Client: My target is the photosystem I assembly protein Ycf3: MPRSQRNDNFIDKTFTVMADLILKVLPTSSQSKTAFAYYRDGMSAQADGEYAEALENYQAALELEEDPTDRSYILYNIGLIHASNGEHEKALEYYHQALELNPRMPQALNNIAVIYHYLGTQAEEQQRLEEAEQFFDRAADYWKRAIQLAPNNYIEAQNWLKTTGRSNIDVYF

My starting binder is this nanobody: DVQLVESGGGLVQAGGSLRLSCAASGFTFSSAIMYWGRQAPGKGREWVSDISRTGGGTYYASSVKGRFTISRDNAKNTLYLQMNNLKPEDTALYYCVKESIPSISVDLIVWGQGTQVTVSS

A model of the two together, with the target as the first chain:
């Protein structure tokens, strides 16, 4: 697998999604314009690695933002910060909150799969092989959902599904 | 102790319908993602459908989309799968599965015993 493709899974997906959203929706209300400013400032702080500042701005954006799709991207970005800090339980919680509001978000599905795959790897290293298989199987389920939504993405996940015998049609547990 | 008890399976003709139920206990039902899996004879387990904690997000495998409907009643701690236009390839043991987020333990994912669905041609 290309090295640049693996390195890009977390950072490029974050910035690609954020760039597309900024260009797609122009706020139409005073409250939405204020929420968008907090969201933009949160993204800027996150890109600079200022995670405490990013979280403060995202929380302010959530207090004001009413559109479910826009709220879902704020929640997803909060999840990314927690994942970057190794806080997997919190990251999962925020990714699932995003999916409650926007079920067709392949980025959140992929990142949930990445966490389950990591948990599987950890269980495998500790010789907890049945637990590892459960985590890998659930990672596969989430990756299949992400690939259904964005079939030209997630090439590394698609390759992993094939090499582990968990490809799109026949899933083994 | 977490318990998931599936019911509503049976023998049905192709084109028919069944409604599966899963009674849940031993955990906070409204805090768990719930899903259905199935296992056909001689095959691996297949993911069928997920539902979010509030019921706001539903997901289906391509093989069942448009024919199956997942739902939940958080007041009754019950998960449902409405299966319409059943086909012989839907024949399988159907499992209710719990996925809880706050735990890192093996109790994160728990299966029920399953209910058999057999679709005759």
């Amino acid at each position: 697998m290309p090295r640049s493709q693996r390195n890009d899974n977390f950072i490029d997906k974050t910035f690609t999604v954020m760039a597309d959203l900024i260009l797609k929706v122009l706020p139409t209300s005073s409250q939405s314009k204020t929420a968008f400013a907090y969201y933009r400032d949160g993204m800027s702080a996150q890109a600079d690695g200022e995670y405490a500042e990013a979280l403060e701005n995202y929380q302010a954006a959530l207090e004001l933002e009413e559109d479910p799709t826009d709220r879902s991207y704020i929640l997803y970005n909060i999840g990314l910060i927690h994942a970057s800090n190794g806080e997997h339980e919190k990251a999962l919680e925020y990714y699932h909150q995003a999916l409650e509001l926007n079920p067709r978000m392949p980025q959140a599905l992929n990142n949930i799969a990445v966490i389950y795959h990591y948990l599987g790897t950890q269980a495998e290293e500790q010789q907890r092989l049945e637990e590892a298989e459960q985590f890998f199987d659930r990672a596969a389920d989430y990756w299949k959902r992400a690939i259904q939504l964005a079939p030209n993405n997630y090439i590394e996940a698609q390759n992993w599904l094939k090499t582990t015998g968990r490809s799109n049609i026949d899933v083994y547990f | 102790d977490v318990q998931l008890v599936e019911s509503g399976g049976g023998l049905v003709q192709a084109g028919g319908s069944l409604r599966l139920s899963c009674a849940a206990s031993g955990f906070t039902f409204s805090s768990a993602i719930m899903y259905w899996g199935r296992q056909a004879p001689g095959k691996g387990r297949e993911w069928v459908s997920d539902i979010s904690r509030t019921g706001g997000g539903t997901y289906y495998a391509s093989s069942v989309k448009g024919r199956f409907t997942i739902s939940r009643d958080n007041a009754k701690n019950t998960l449902y799968l409405q299966m319409n236009n059943l086909k012989p390839e839907d024949t399988a043991l159907y499992y209710c599965v719990k996925e809880s987020i706050p735990s890192i333990s093996v109790d994160l994912i728990v299966w029920g015993q399953g209910t058999q669905v057999t679709v005759s041609s």

Where does it sit?

Consultant: On a mostly helical surface. The target offers an acidic stretch with Glu93 and Glu100 near Leu92 and His96, a hydrophobic patch around Tyr116, Leu119 and Phe135, and a basic pair, Arg138 and Arg145. Numbering runs sequentially along each chain, with no antibody scheme. All structures and binding effects here are model predictions, and experiments might show something different.

Client: What happens with binder Arg53 to Asn, in CDR2?

Consultant: That candidate ranks far worse than the starting design. Arg53 forms a salt bridge with target Glu93 and a backbone hydrogen bond to target Glu100. With Asn, no reliable pose emerges. A short, neutral side chain probably cannot replace a long, positive one against this acidic stretch.

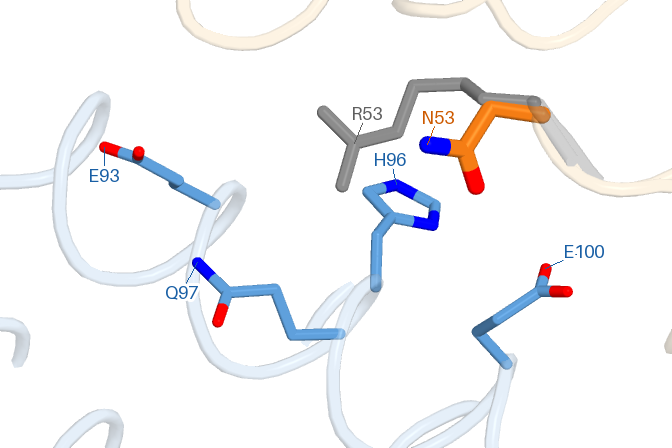
Binder Arg53 to Asn, with the old side chain gray, the new one orange, and target Glu93, His96, Gln97 and Glu100 blue. The close-ups each come from a single predicted structure, whose polar contacts are dashed; the text goes by what most predictions agree on, which may be fewer bonds.

Client: And Ile101 to Asn, in the binder's CDR3?

Consultant: It is predicted to weaken binding greatly. Ile101 rests against target Leu92, Glu93 and His96, whereas the Asn candidate cannot be placed with confidence. Asn is similar in size but polar, which suggests that hydrophobic contact matters here.

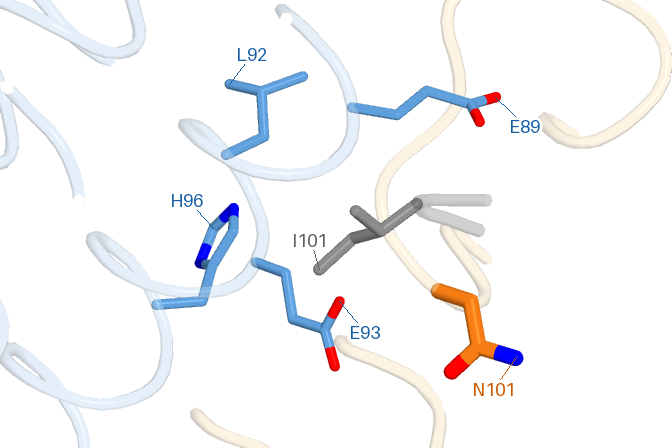
Binder Ile101 to Asn, with target Glu89, Leu92, Glu93 and His96.

Client: What about binder Ile33 to Val, in CDR1?

Consultant: It ranks worse. Ile33 leans on target His96, while Val, one carbon smaller, only grazes His96 and Tyr142. Binder Tyr35 gains hydrogen bonds to target Tyr142 and Arg145 but loses its contact with Arg138, and binder Asp50 loses its salt bridge to that arginine. The smaller side chain seems to unsettle its neighbours.

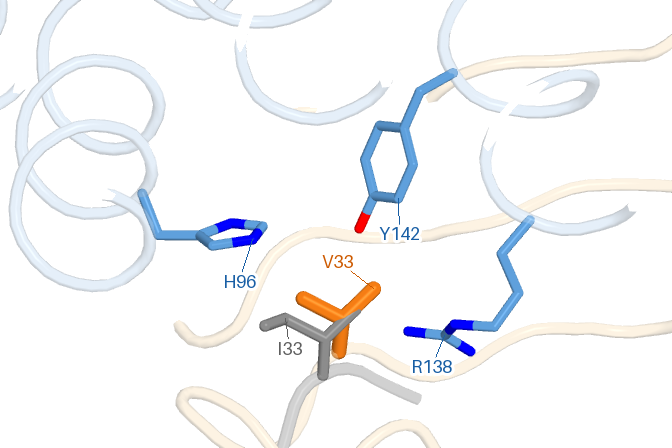
Binder Ile33 to Val, with target His96, Arg138 and Tyr142.

Client: How does binder Tyr59 to Leu fare, in CDR2?

Consultant: This substitution is predicted to diminish binding. Tyr59 lies against target Pro103 and Arg145 and hydrogen-bonds to the Pro103 backbone. Leu has neither the ring nor the hydroxyl, a plausible cause, though its pose is too uncertain to read.

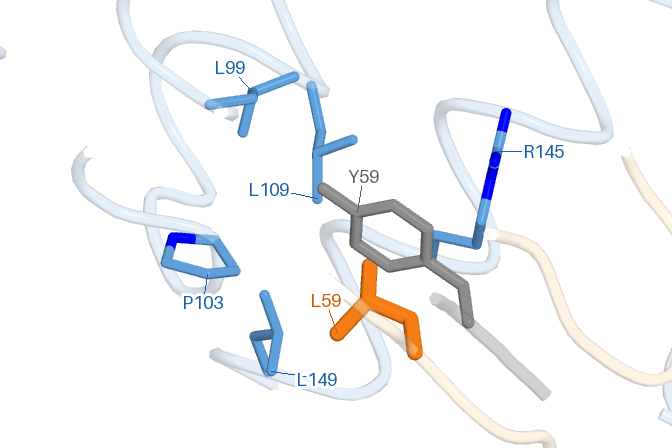
Binder Tyr59 to Leu, with target Leu99, Pro103, Leu109, Arg145 and Leu149.

Client: And binder Ser103 to Arg, in CDR3?

Consultant: The candidate ranks worse. Ser only brushes target Glu89, and Arg only brushes target Phe135. Binder Pro102 and Val106 gain contacts, but binder Ile101 loses those with target Leu92 and His96. That rearrangement may cost more than it returns.

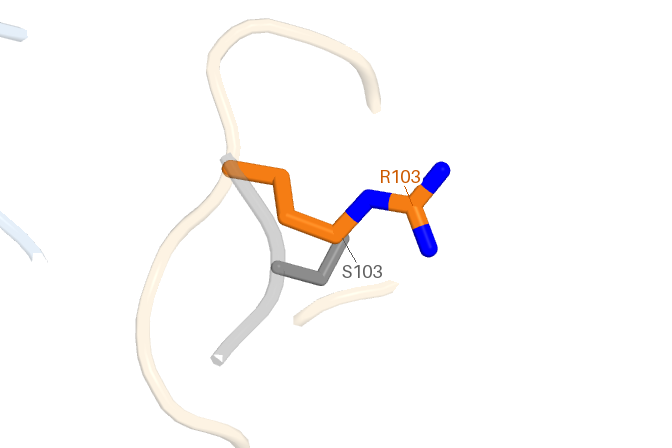
Binder Ser103 to Arg, with no target residue near enough to be drawn.

Client: What does binder Ile101 to Lys do?

Consultant: It is predicted to diminish binding sharply. Lys might seem a partner for target Glu93, yet Ile's contacts with Leu92, Glu93 and His96 give way to an unreliable pose. As with Asn, the likely trouble is a polar group in a spot suited to nonpolar packing.

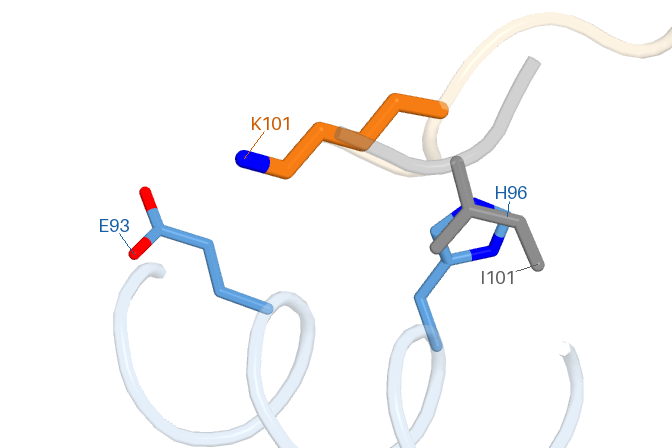
Binder Ile101 to Lys, with the old binder laid onto the new pose and target Glu93 and His96 shown.

Client: And binder Asp50 to Leu, in CDR2?

Consultant: That ranks far worse. Asp50 makes salt bridges with both target Arg138 and Arg145, and the Leu candidate has no trustworthy placement. Leu presumably leaves those positive charges short of a partner.

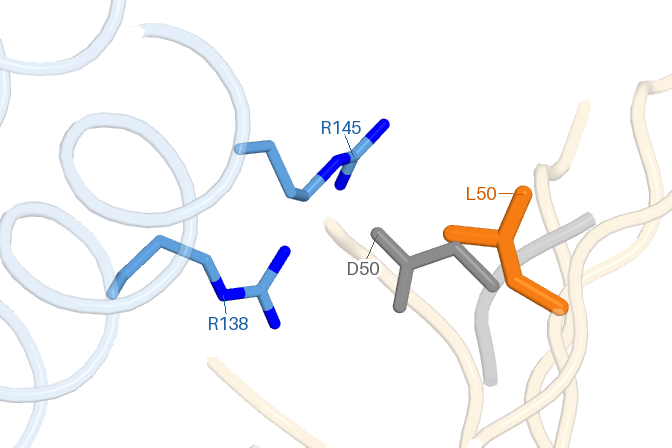
Binder Asp50 to Leu, with target Arg138 and Arg145.

Client: What about binder Tyr59 to Ile?

Consultant: It is predicted to weaken binding, so the starting design remains the running best. Ile keeps contact with target Arg145 and adds Leu149, but gives up both the packing and the hydrogen bond at target Pro103. Together with Leu, this suggests that hydrophobic bulk alone cannot replace the tyrosine.

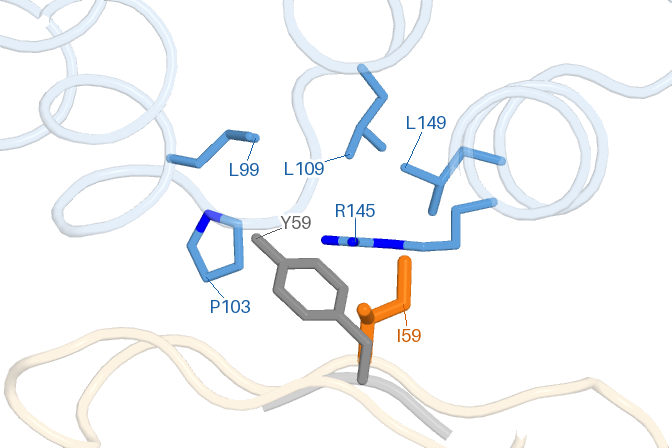
Binder Tyr59 to Ile, with target Leu99, Pro103, Leu109, Arg145 and Leu149.

Client: How about binder Ile104 to Leu, in CDR3?

Consultant: This candidate ranks better and becomes the running best. Ile merely skims target Leu119 and Phe135, while Leu settles against Leu119. Moving the branch point farther from the backbone probably improves the fit to this hydrophobic patch.

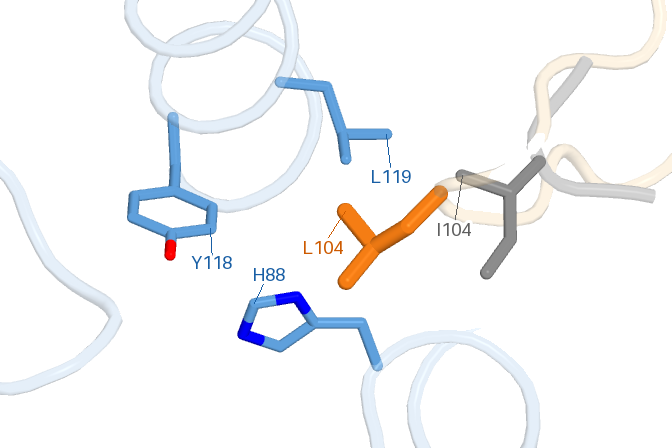
Binder Ile104 to Leu, with target His88, Tyr118 and Leu119.

Client: With Leu104 in place, what does binder Leu108 to Phe do, also in CDR3?

Consultant: It is predicted to boost binding greatly and is carried forward. Leu108 touches target Tyr116 in the starting design but has no consistent contact in the running best. Phe nestles among target Tyr116, Gln134, Phe135 and Arg138. Binder Val106 and Ile109 lose their contacts with target Glu131 and Arg138, respectively, but a broad ring among aromatic neighbours apparently more than compensates.

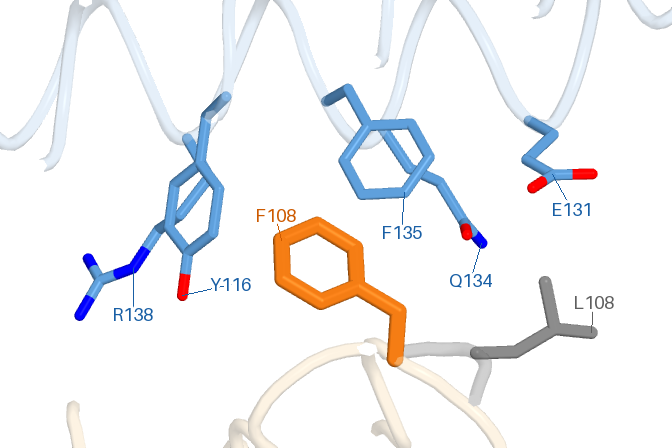
Binder Leu108 to Phe, with target Tyr116, Glu131, Gln134, Phe135 and Arg138.

Client: And binder Thr54 to Asp, in CDR2?

Consultant: It ranks slightly better, so Asp54 joins the running best. Thr54 makes backbone and side-chain hydrogen bonds to target Glu100, which Asp hardly reaches. Binder Arg53 also loses its backbone hydrogen bond to Glu100, while framework Lys43 gains contact with target Phe173. These contacts do not readily explain the small gain.

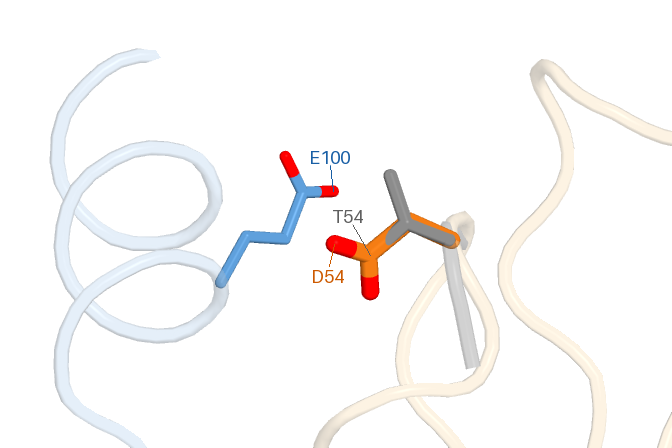
Binder Thr54 to Asp, with target Glu100.

Client: What happens with binder Ile33 to Thr?

Consultant: Against the running best, it ranks far worse. Ile's contact with target His96 is exchanged for a pose too doubtful to interpret. Thr resembles Val in shape but carries a hydroxyl, so polarity may add to the cost of shortening this side chain.

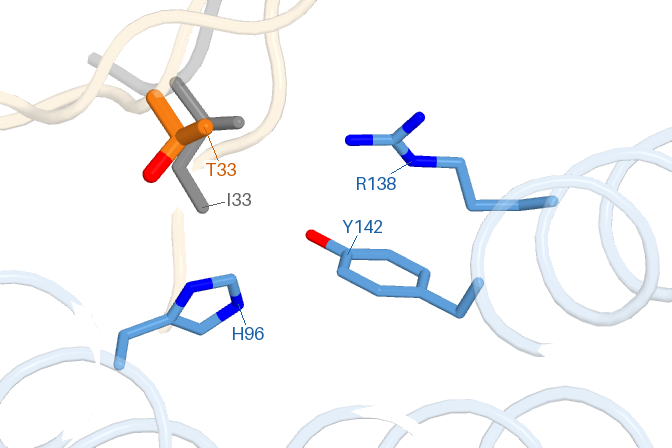
Binder Ile33 to Thr, with target His96, Arg138 and Tyr142.

Client: How does binder Ile101 to His fare?

Consultant: It is predicted to weaken binding severely. In the running best, Ile101 sits against target Glu89, Leu92 and Glu93, and with His there is no dependable pose. Like Asn and Lys, His is more polar than Ile and differently shaped, and either feature could be responsible.

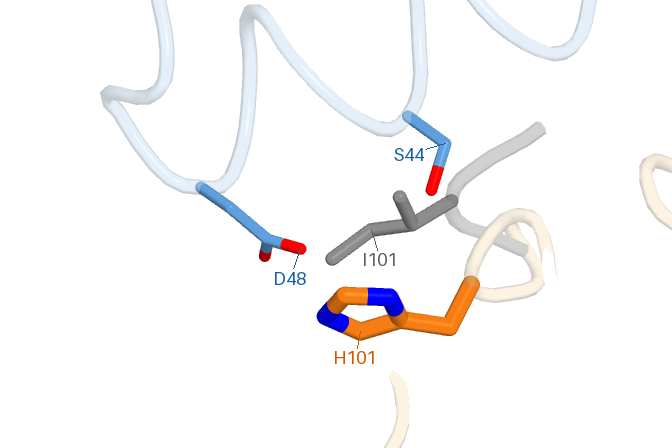
Binder Ile101 to His, with the old binder laid onto the new pose and target Ser44 and Asp48 shown.

Client: And binder Phe108 to Met?

Consultant: That candidate ranks worse, so Phe stays. Met holds on to target Tyr116 but lets go of Gln134, Phe135 and Arg138. Shifts elsewhere, including a salt bridge from binder Arg45 to target Asp137, do not make up the difference. A flexible chain probably fills this site less well than a flat ring.

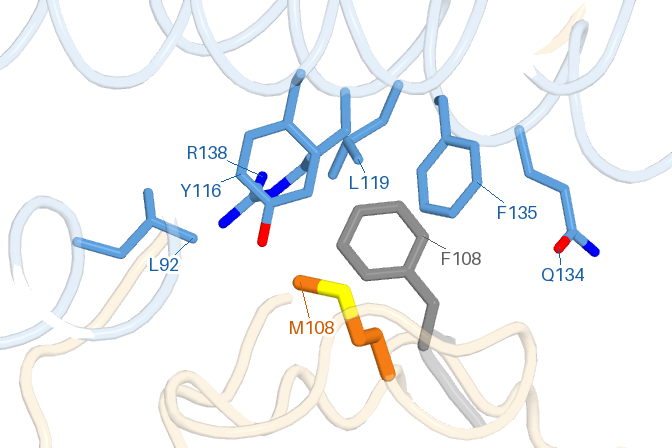
Binder Phe108 to Met, with target Leu92, Tyr116, Leu119, Gln134, Phe135 and Arg138.

Client: Which design is best overall?

Consultant: The one combining Ile104 to Leu, Leu108 to Phe and Thr54 to Asp. It ranks far better than the start, and its interface is predicted with confidence.

Its sequence is: DVQLVESGGGLVQAGGSLRLSCAASGFTFSSAIMYWGRQAPGKGREWVSDISRDGGGTYYASSVKGRFTISRDNAKNTLYLQMNNLKPEDTALYYCVKESIPSLSVDFIVWGQGTQVTVSS

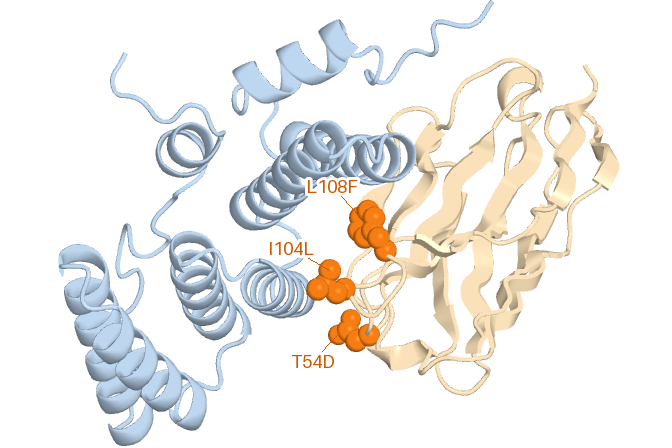
The whole final complex, with the target pale blue, the binder pale orange, and binder Asp54, Leu104 and Phe108 as orange spheres.

Client: So what does this target want from a binder?

Consultant: At the target's hydrophobic patch, the predictions favor an aromatic ring at binder position 108, against Tyr116 and Phe135, and Leu at 104, against Leu119. They favor Ile at binder positions 101 and 33, along the target helix bearing Leu92 and His96, and Tyr59 for packing and hydrogen bonding at target Pro103.

They also favor complementary charges, with binder Asp50 facing target Arg138 and Arg145, and binder Arg53 facing target Glu93 and Glu100. Binder Glu99, Pro102 and Trp47 make modelled contacts too, though no substitution tests them, and Asp54 is only a slight preference.

The predictions argue against neutral replacements for binder Asp50 or Arg53, polar residues at 101, shorter side chains at 33, aliphatic ones at 59 or 108, and Arg at 103.